Client: The target is a periplasmic protein from Neisseriaceae: MFNAKQRRFLRAAAVSGLLCGQPFLPAAALNIQDFQPNCDIRQLRLSREQYEELRSLRGEYKQAVERLNAQNRHSERARRDHLLRILSSSQFDERLAHRYIGERYETGLQFAEEELGIQYKFYQLLNPQQQRVWVQKCLT

The starting design is a 77-residue minibinder: MSDLEKFAEAAIPTGPPKVAAQLSALLRQLKAAKTPEEKKEIKRQIFIVLMENNIPLISLFSDMRLDENGDIVPADE

Here is the predicted structure of the unmutated complex.
């Protein structure tokens, strides 16, 4: 029996169009929410050795978070200044606009690549049985 | 700055707009909080937002808990 949340989800999916012309969603291309809500590593029953490897990967992730945050703080004023310069011009400066767009999304792209690399390393430390559980519970 | 705050800050530019707005507001409230009890409750709310929205830290930290300083530590500590 479907609950109210599942009925609403199914109706939303049935109504949404798959045709071209959907709203522009550039942030969705960098969306890390492909992981499911029931993604719990305790289901994998990791060995002590695997937990030690995971501890190292958690350290890598914390460092990636710190790099992203530092880069965003460093570039925030310059990014705002670039946007204002573009908007205040009497003509649209396509070259400056392209640079602004590249800078606006570059640090997020770099972070997404680092995060995916860490998740790859985590997947690779799992045995075949654990990998099947991970994919079935966390990637679908 | 605690692990919790760093993760929340990272989720703002990389997460969905609604989640980013929630986390931005909670981080502002945390900065303005005057008592340890207020700060602890706000940190708990931040942690819940991160967990409920499948922020990537959930996938690799799902067996951990939040300590009094807002750091993510093993559940048996």
């Amino acid at each position: 029996m479907f609950n109210a949340k599942q009925r609403r989800f199914l109706r939303a999916a049935a109504v949404s169009g798959l045709l071209c012309g959907q709203p522009f969603l550039p942030a969705a291309a960098l969306n890390i929410q492909d992981f499911q809500p029931n993604c719990d590593i305790r289901q994998l029953r990791l060995s002590r050795e695997q937990y030690e490897e995971l501890r190292s990967l958690r350290g890598e992730y914390k460092q990636a978070v710190e790099r992203l945050n530092a880069q965003n703080r460093h570039s925030e004023r310059a990014r705002r200044d670039h946007l204002l310069r573009i908007l205040s011009s009497s003509q649209f400066d396509e070259r400056l606009a392209h640079r602004y767009i590249g800078e606006r999304y570059e640090t997020g792209l770099q972070f997404a690549e680092e995060e995916l690399g860490i998740q790859y390393k985590f997947y690779q430390l799992l045995n075949p049985q654990q990998q099947r559980v991970w994919v079935q519970k966390c990637l679908t | 700055m605690s692990d919790l705050e760093k993760f929340a800050e990272a989720a703002i530019p990389t997460g969905p707009p609604k989640v980013a707005a929630q986390l931005s507001a909670l981080l502002r409230q945390l900065k303005a909080a005057k008592t340890p009890e207020e700060k602890k409750e706000i940190k708990r709310q931040i942690f819940i937002v991160l967990m409920e929205n499948n922020i990537p830290l959930i996938s690799l930290f799902s067996d951990m808990r939040l300590d009094e300083n807002g750091d993510i530590v093993p559940a048996d500590e």

Where do they meet?

Consultant: Every structure and binding outcome here is a computer prediction, not a measurement. The binder's helix 1 lies along the target helix spanning Y61 to R73, with binder D3, K6 and E9 forming salt bridges to target K62, E66 and R73. The binder's helix 4 and the following loop meet target I41, L54, R58, Y61, E115 and F122.

Client: What does M64Q do in round 1?

Consultant: It is predicted to bind much more weakly, so the start remains the running best. Binder M64, in strand 1, rests against target R58. With glutamine no reliable pose emerges, perhaps because a polar amide covers the arginine's hydrocarbon stem poorly.

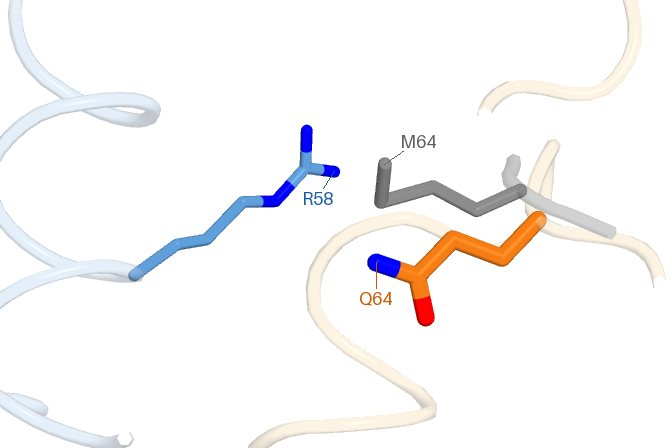
M64Q laid onto the earlier pose beside target R58, with the old side chain gray, the new one orange and the target blue. The close-ups each come from a single predicted structure, whose polar contacts are dashed; some don't hold up in repeat predictions, and the text doesn't count them.

Client: And round 2, I48K+E52Q+I55P+P56S?

Consultant: This is predicted to bind much more tightly and becomes the running best, with all four mutations carried forward. In helix 4, binder I55 only grazes target Q33, whereas P55 sits against target F35. Binder P56 touches target I32 and E115; S56 touches Y61 and E115, and hydrogen-bonds to E115 and Q119. A hydroxyl plausibly suits that polar patch. Binder positions 48 and 52 make no lasting contact here, but the pose shifts, and no mutation can be credited alone.

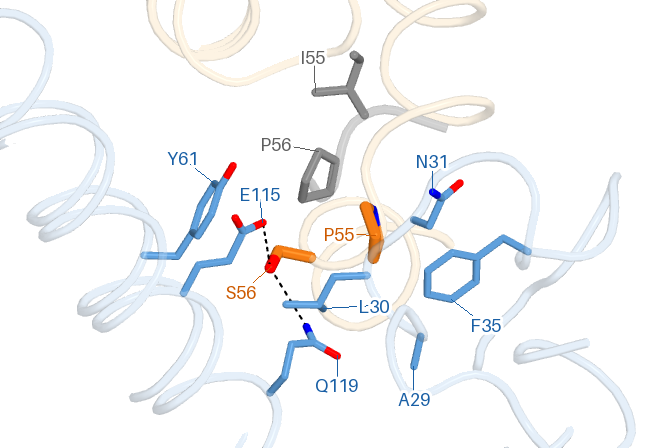
P56S and I55P with target F35, Y61, E115 and Q119.

Client: Round 3 is S56G+I58Y+F61Y+S62D.

Consultant: It is predicted to bind more weakly. In a shifted pose, binder G56 lacks the hydrogen bond to target E115, binder Y58 leaves target F35 for P37 and N38, and the new tyrosine at 61 holds only target R58. Binder D62 gains a backbone hydrogen bond but brings its charge near target D40, which may repel it.

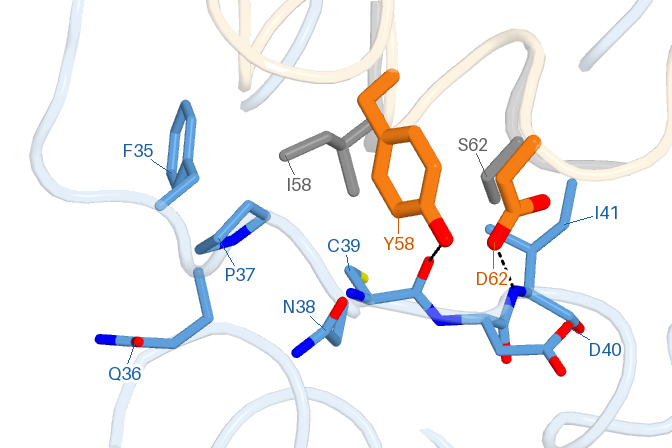
I58Y and S62D with the target stretch from F35 to I41.

Client: What about round 4, F7K+N54Q+S62D+A75E?

Consultant: Predicted binding is much weaker, with no dependable pose. Binder F7 normally nestles among target Y61, K62 and V65, where lysine may be a poor substitute for a ring. Binder S62 hydrogen-bonds to the backbone of target I41, while binder N54 and A75 are peripheral. The effects cannot be separated.

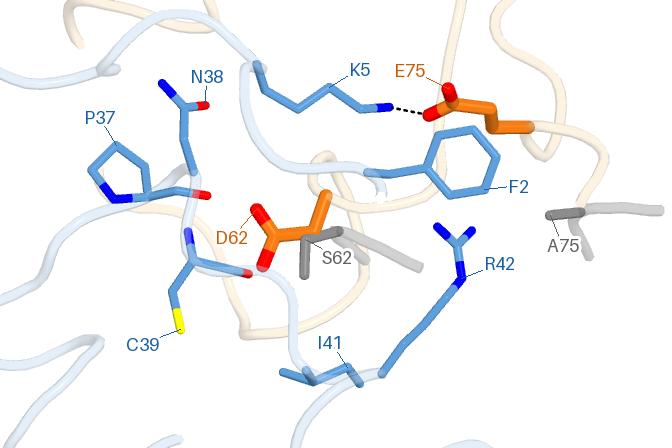
S62D and A75E with target residues including C39, I41 and R42.

Client: Round 5 tries E9K.

Consultant: The variant is predicted to bind more weakly. Binder E9 touches target N69 and pairs with R73; lysine only brushes N69. Losing the salt bridge is the likely cost.

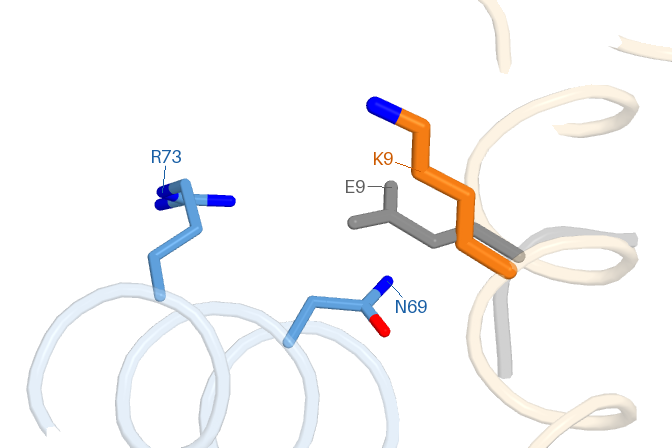
E9K with target N69 and R73.

Client: How does P55L fare in round 6?

Consultant: It is expected to bind more weakly. Binder P55 leans on target F35, but leucine finds no stable partner and the pose shifts. Proline's rigidity may help position helix 4.

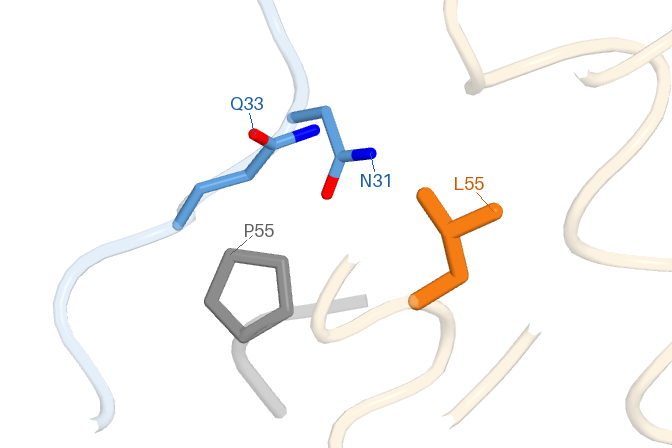
P55L with target N31 and Q33, the old binder laid onto the new pose.

Client: Round 7 combines E9N+A10K+N53S+F61I.

Consultant: It is predicted to bind much more weakly, and cannot be placed with confidence. The mutations remove the charge paired with target R73, enlarge the alanine facing target V65, and replace the ring lying on target R58, Y61 and K62. Any of these could matter; binder N53 has no regular contact to lose.

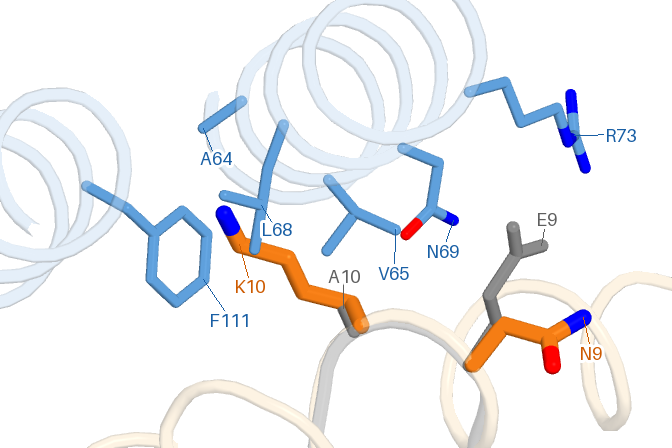
A10K and E9N laid onto the earlier pose near target V65, N69 and R73.

Client: And N53Y in round 8?

Consultant: Binding is predicted to weaken. Neither residue at this helix 3 position holds onto the target, and binder N54 even gains a hydrogen bond to target Y61. The contacts don't explain the result.

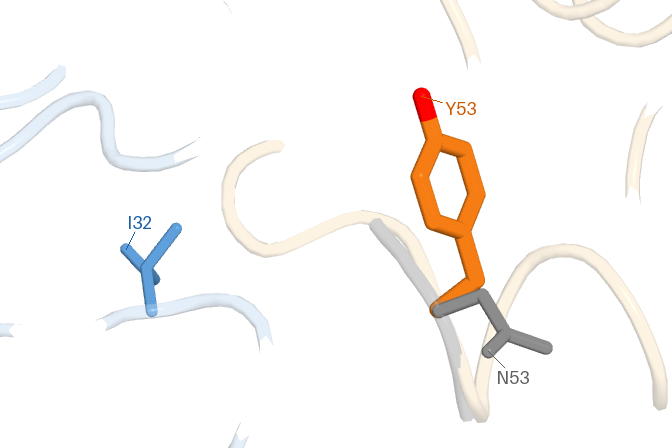
N53Y with target I32.

Client: Round 9 brings A10R+P55V+F61W+D63V.

Consultant: This is predicted to bind far more weakly, without a trustworthy pose. Valine cannot reproduce binder D63's salt bridge to target R58, the proline against target F35 is gone, and larger residues at binder positions 10 and 61 may crowd the target helix. Their individual shares are unknown.

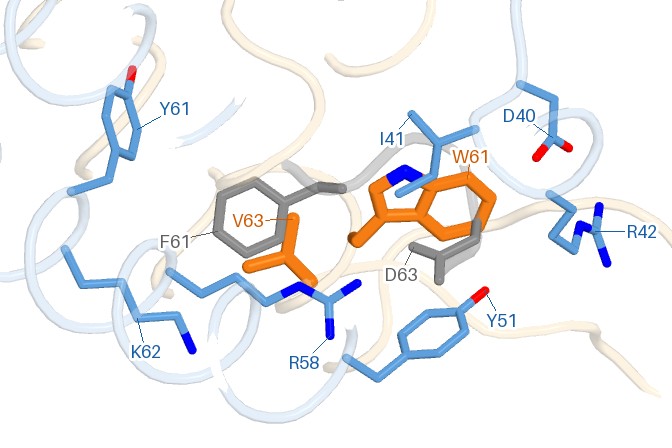
F61W and D63V laid onto the earlier pose near target R42, R58, Y61 and K62.

Client: What happens with F61E in round 10?

Consultant: It is predicted to bind more weakly. Binder F61 covers target R58, Y61 and K62, whereas glutamate scarcely reaches R58 and the pose moves. Despite its positive charges, this patch seems to prefer a broad nonpolar face.

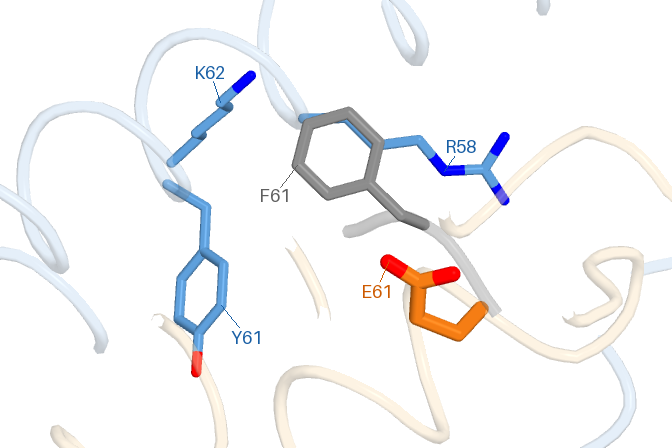
F61E with target R58, Y61 and K62.

Client: Round 11 is S59N.

Consultant: It is predicted to bind more tightly, so S59N joins the running best. In helix 4, binder S59 hydrogen-bonds to target Q119 and touches F122 and W134. Asparagine retains only W134, so these contacts leave the gain unexplained.

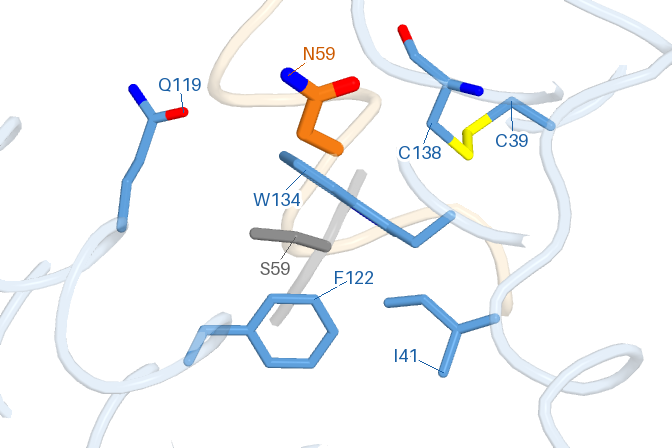
S59N with target Q119, F122, W134 and C138.

Client: How about round 12, D3E+K6D+E9Y+I72W?

Consultant: The prediction is weaker binding. Binder E3 keeps the salt bridge to target K62, and binder W72 still meets target I32. However, binder D6 faces like-charged target E66, and binder Y9 loses the pairing with target R73. Those broken salt bridges are plausible causes.

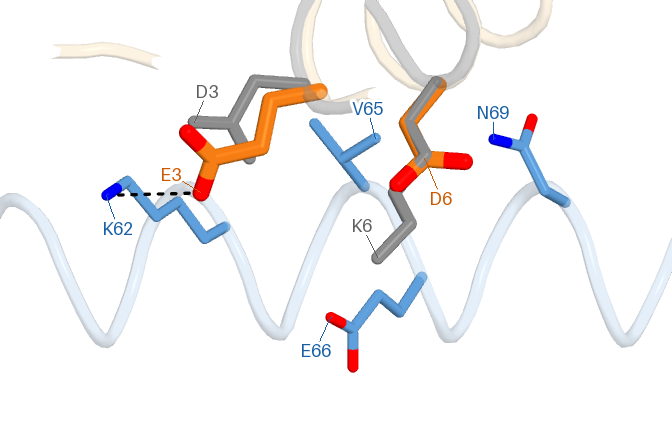
K6D and D3E with target K62, V65, E66 and N69.

Client: Round 13 tries I58E.

Consultant: It is predicted to bind more weakly. Binder I58 tucks against target I32, F35, Q36 and C39; glutamate instead hydrogen-bonds to the backbone of target N38. The pose shifts, and binder F47 leaves target L30, I32 and F35. A charge probably fits this largely nonpolar patch badly.

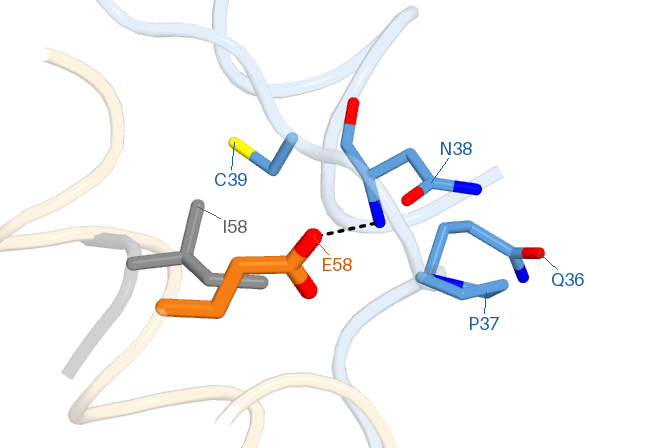
I58E with target Q36 to C39, the old binder laid onto the new pose.

Client: And round 14, K6E+F47T+M64W+A75N?

Consultant: It is predicted to bind much more weakly, in a different pose. Binder E6 loses the salt bridge to target E66, binder T47 abandons target L30, I32 and F35, and binder W64 loses both target R58 and a backbone pairing with I32. Binder N75's new backbone hydrogen bond to target R58 apparently cannot compensate.

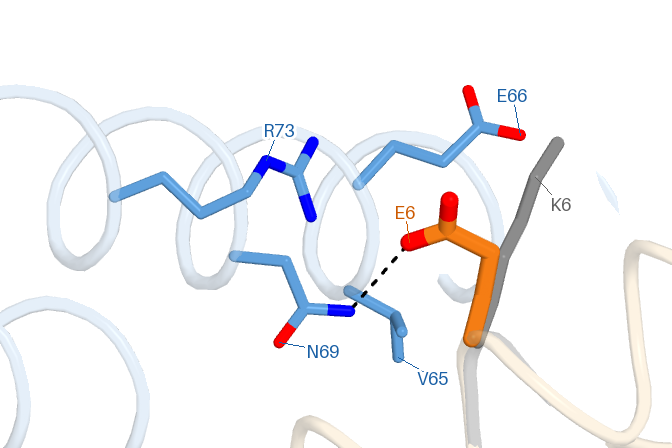
K6E with target V65, E66, N69 and R73, the old binder laid onto the new pose.

Client: What does M51Y do in round 15?

Consultant: Much weaker binding is predicted. In helix 3, binder M51 lies on target I32 and F35. Tyrosine meets target P37 instead, and binder F47 loses its nonpolar partners as the pose shifts. The ring may be harder to accommodate than flexible methionine, at least with these neighbours.

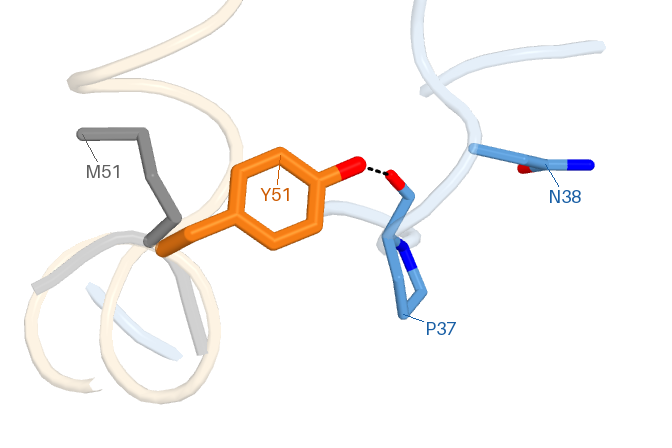
M51Y with target P37 and N38, the old binder laid onto the new pose.

Client: Round 16 is E9Y+I58M+L60I+F61I.

Consultant: This is predicted to bind far more weakly. The salt bridge to target R73 disappears, binder M58 only skims target C39, and binder I61 hardly reaches target R58. Binder I60 trades target I118 and F122 for L54. The helix 4 replacements are all hydrophobic, suggesting that shape matters too, though none is isolated.

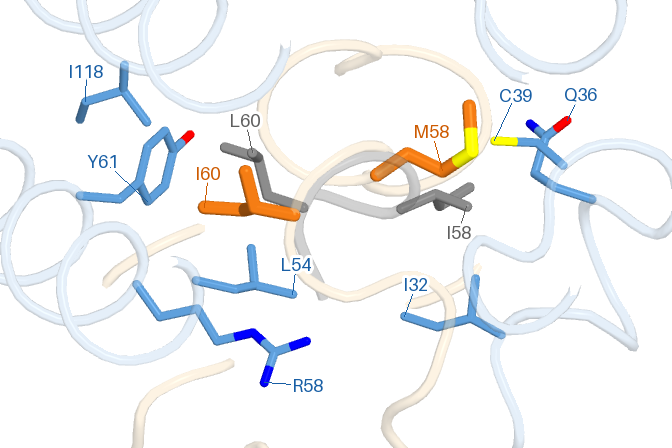
L60I and I58M with target C39, L54, R58, Y61 and I118.

Client: Round 17 combines M51Y+N59M+M64K+R65K.

Consultant: It is predicted to bind more weakly. Here binder Y51 keeps target I32 and F35, so tyrosine can fit in some settings, and binder M59 adds target Q119 and F122. But binder K64 sits near like-charged target R58, binder K65 loosens from target N31, and strand 1 loses its backbone bonds to target L30 and I32. Those losses may outweigh the gains.

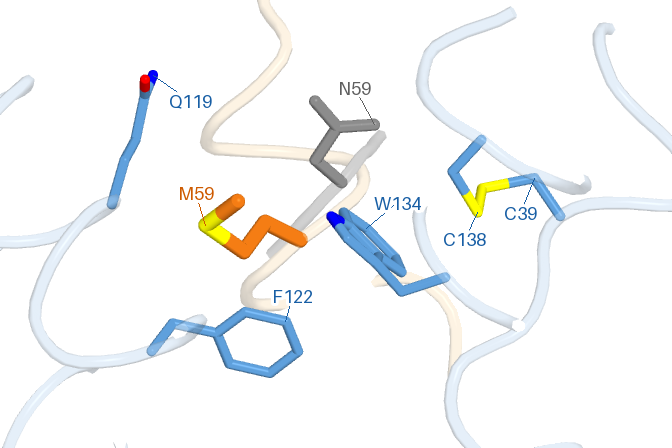
N59M with target Q119, F122, W134 and C138.

Client: What about K48A+S56A+I58L+F61Y in round 18?

Consultant: Predicted binding weakens. The pose shifts: binder A48 lacks the contact K48 now makes with target F35, and binder A56 loses the hydrogen bond to target E115. Binder L58 keeps only target C39, and the tyrosine at 61 only target R58. The cost may be spread among them.

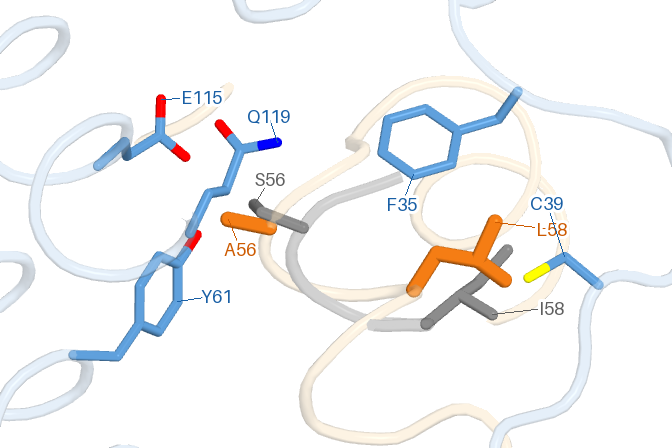
I58L and S56A with target F35, C39, Y61, E115 and Q119, the old binder laid onto the new pose.

Client: And K6Y in round 19?

Consultant: It is predicted to bind much more weakly. Tyrosine still touches target E66 and keeps the backbone hydrogen bond to target N69, but forms no salt bridge. The pose shifts and binder F47 leaves target L30, I32 and F35, so that charge pair may help hold the whole binder in register.

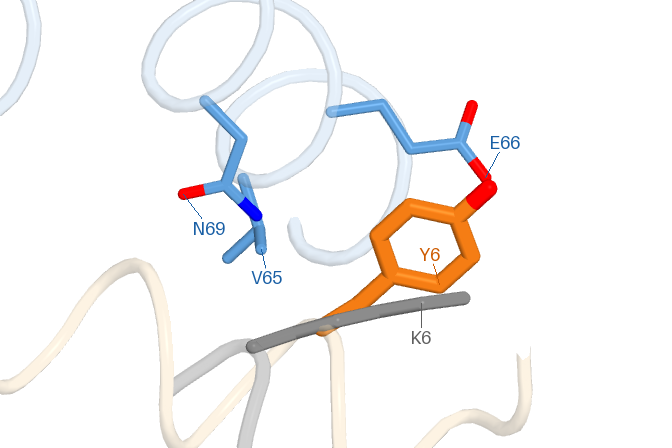
K6Y with target V65, E66 and N69.

Client: Which design is best overall?

Consultant: The round 11 design, carrying I48K+E52Q+I55P+P56S+S59N, has a confidently modelled interface and is predicted to bind much more tightly than the start: MSDLEKFAEAAIPTGPPKVAAQLSALLRQLKAAKTPEEKKEIKRQIFKVLMQNNPSLINLFSDMRLDENGDIVPADE

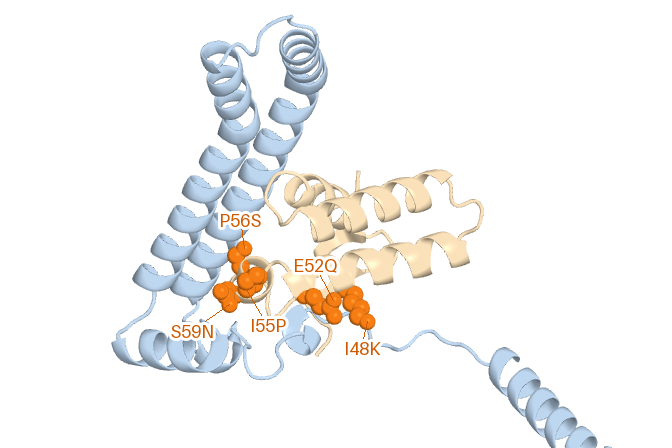
The final complex, with the target pale blue, the binder pale orange and side chains that differ from the start as orange spheres.

Client: What does this target want from a binder?

Consultant: The predictions favor complementary charges along helix 1, with binder D3, K6 and E9 facing target K62, E66 and R73. Single mutations support the latter two. Between them, binder F7 and a small A10 lie against target V65.

They also favor nonpolar side chains at binder F47, M51 and I58 around target I32 and F35. Binder L60 and F61 cover target R58 and Y61, while binder D63 supplies a salt bridge to R58 and binder M64 a nonpolar contact. Strand 1 pairs with the target backbone at L30 and I32.

Helix 4 does best with proline at 55, asparagine at 59 beside target W134, and serine at 56 bonding to target E115, although that serine is only ever changed in combination. The predictions argue against breaking the salt bridges, placing acids at binder 58 or 61, making 64 polar, or assuming that one hydrophobic shape can replace another.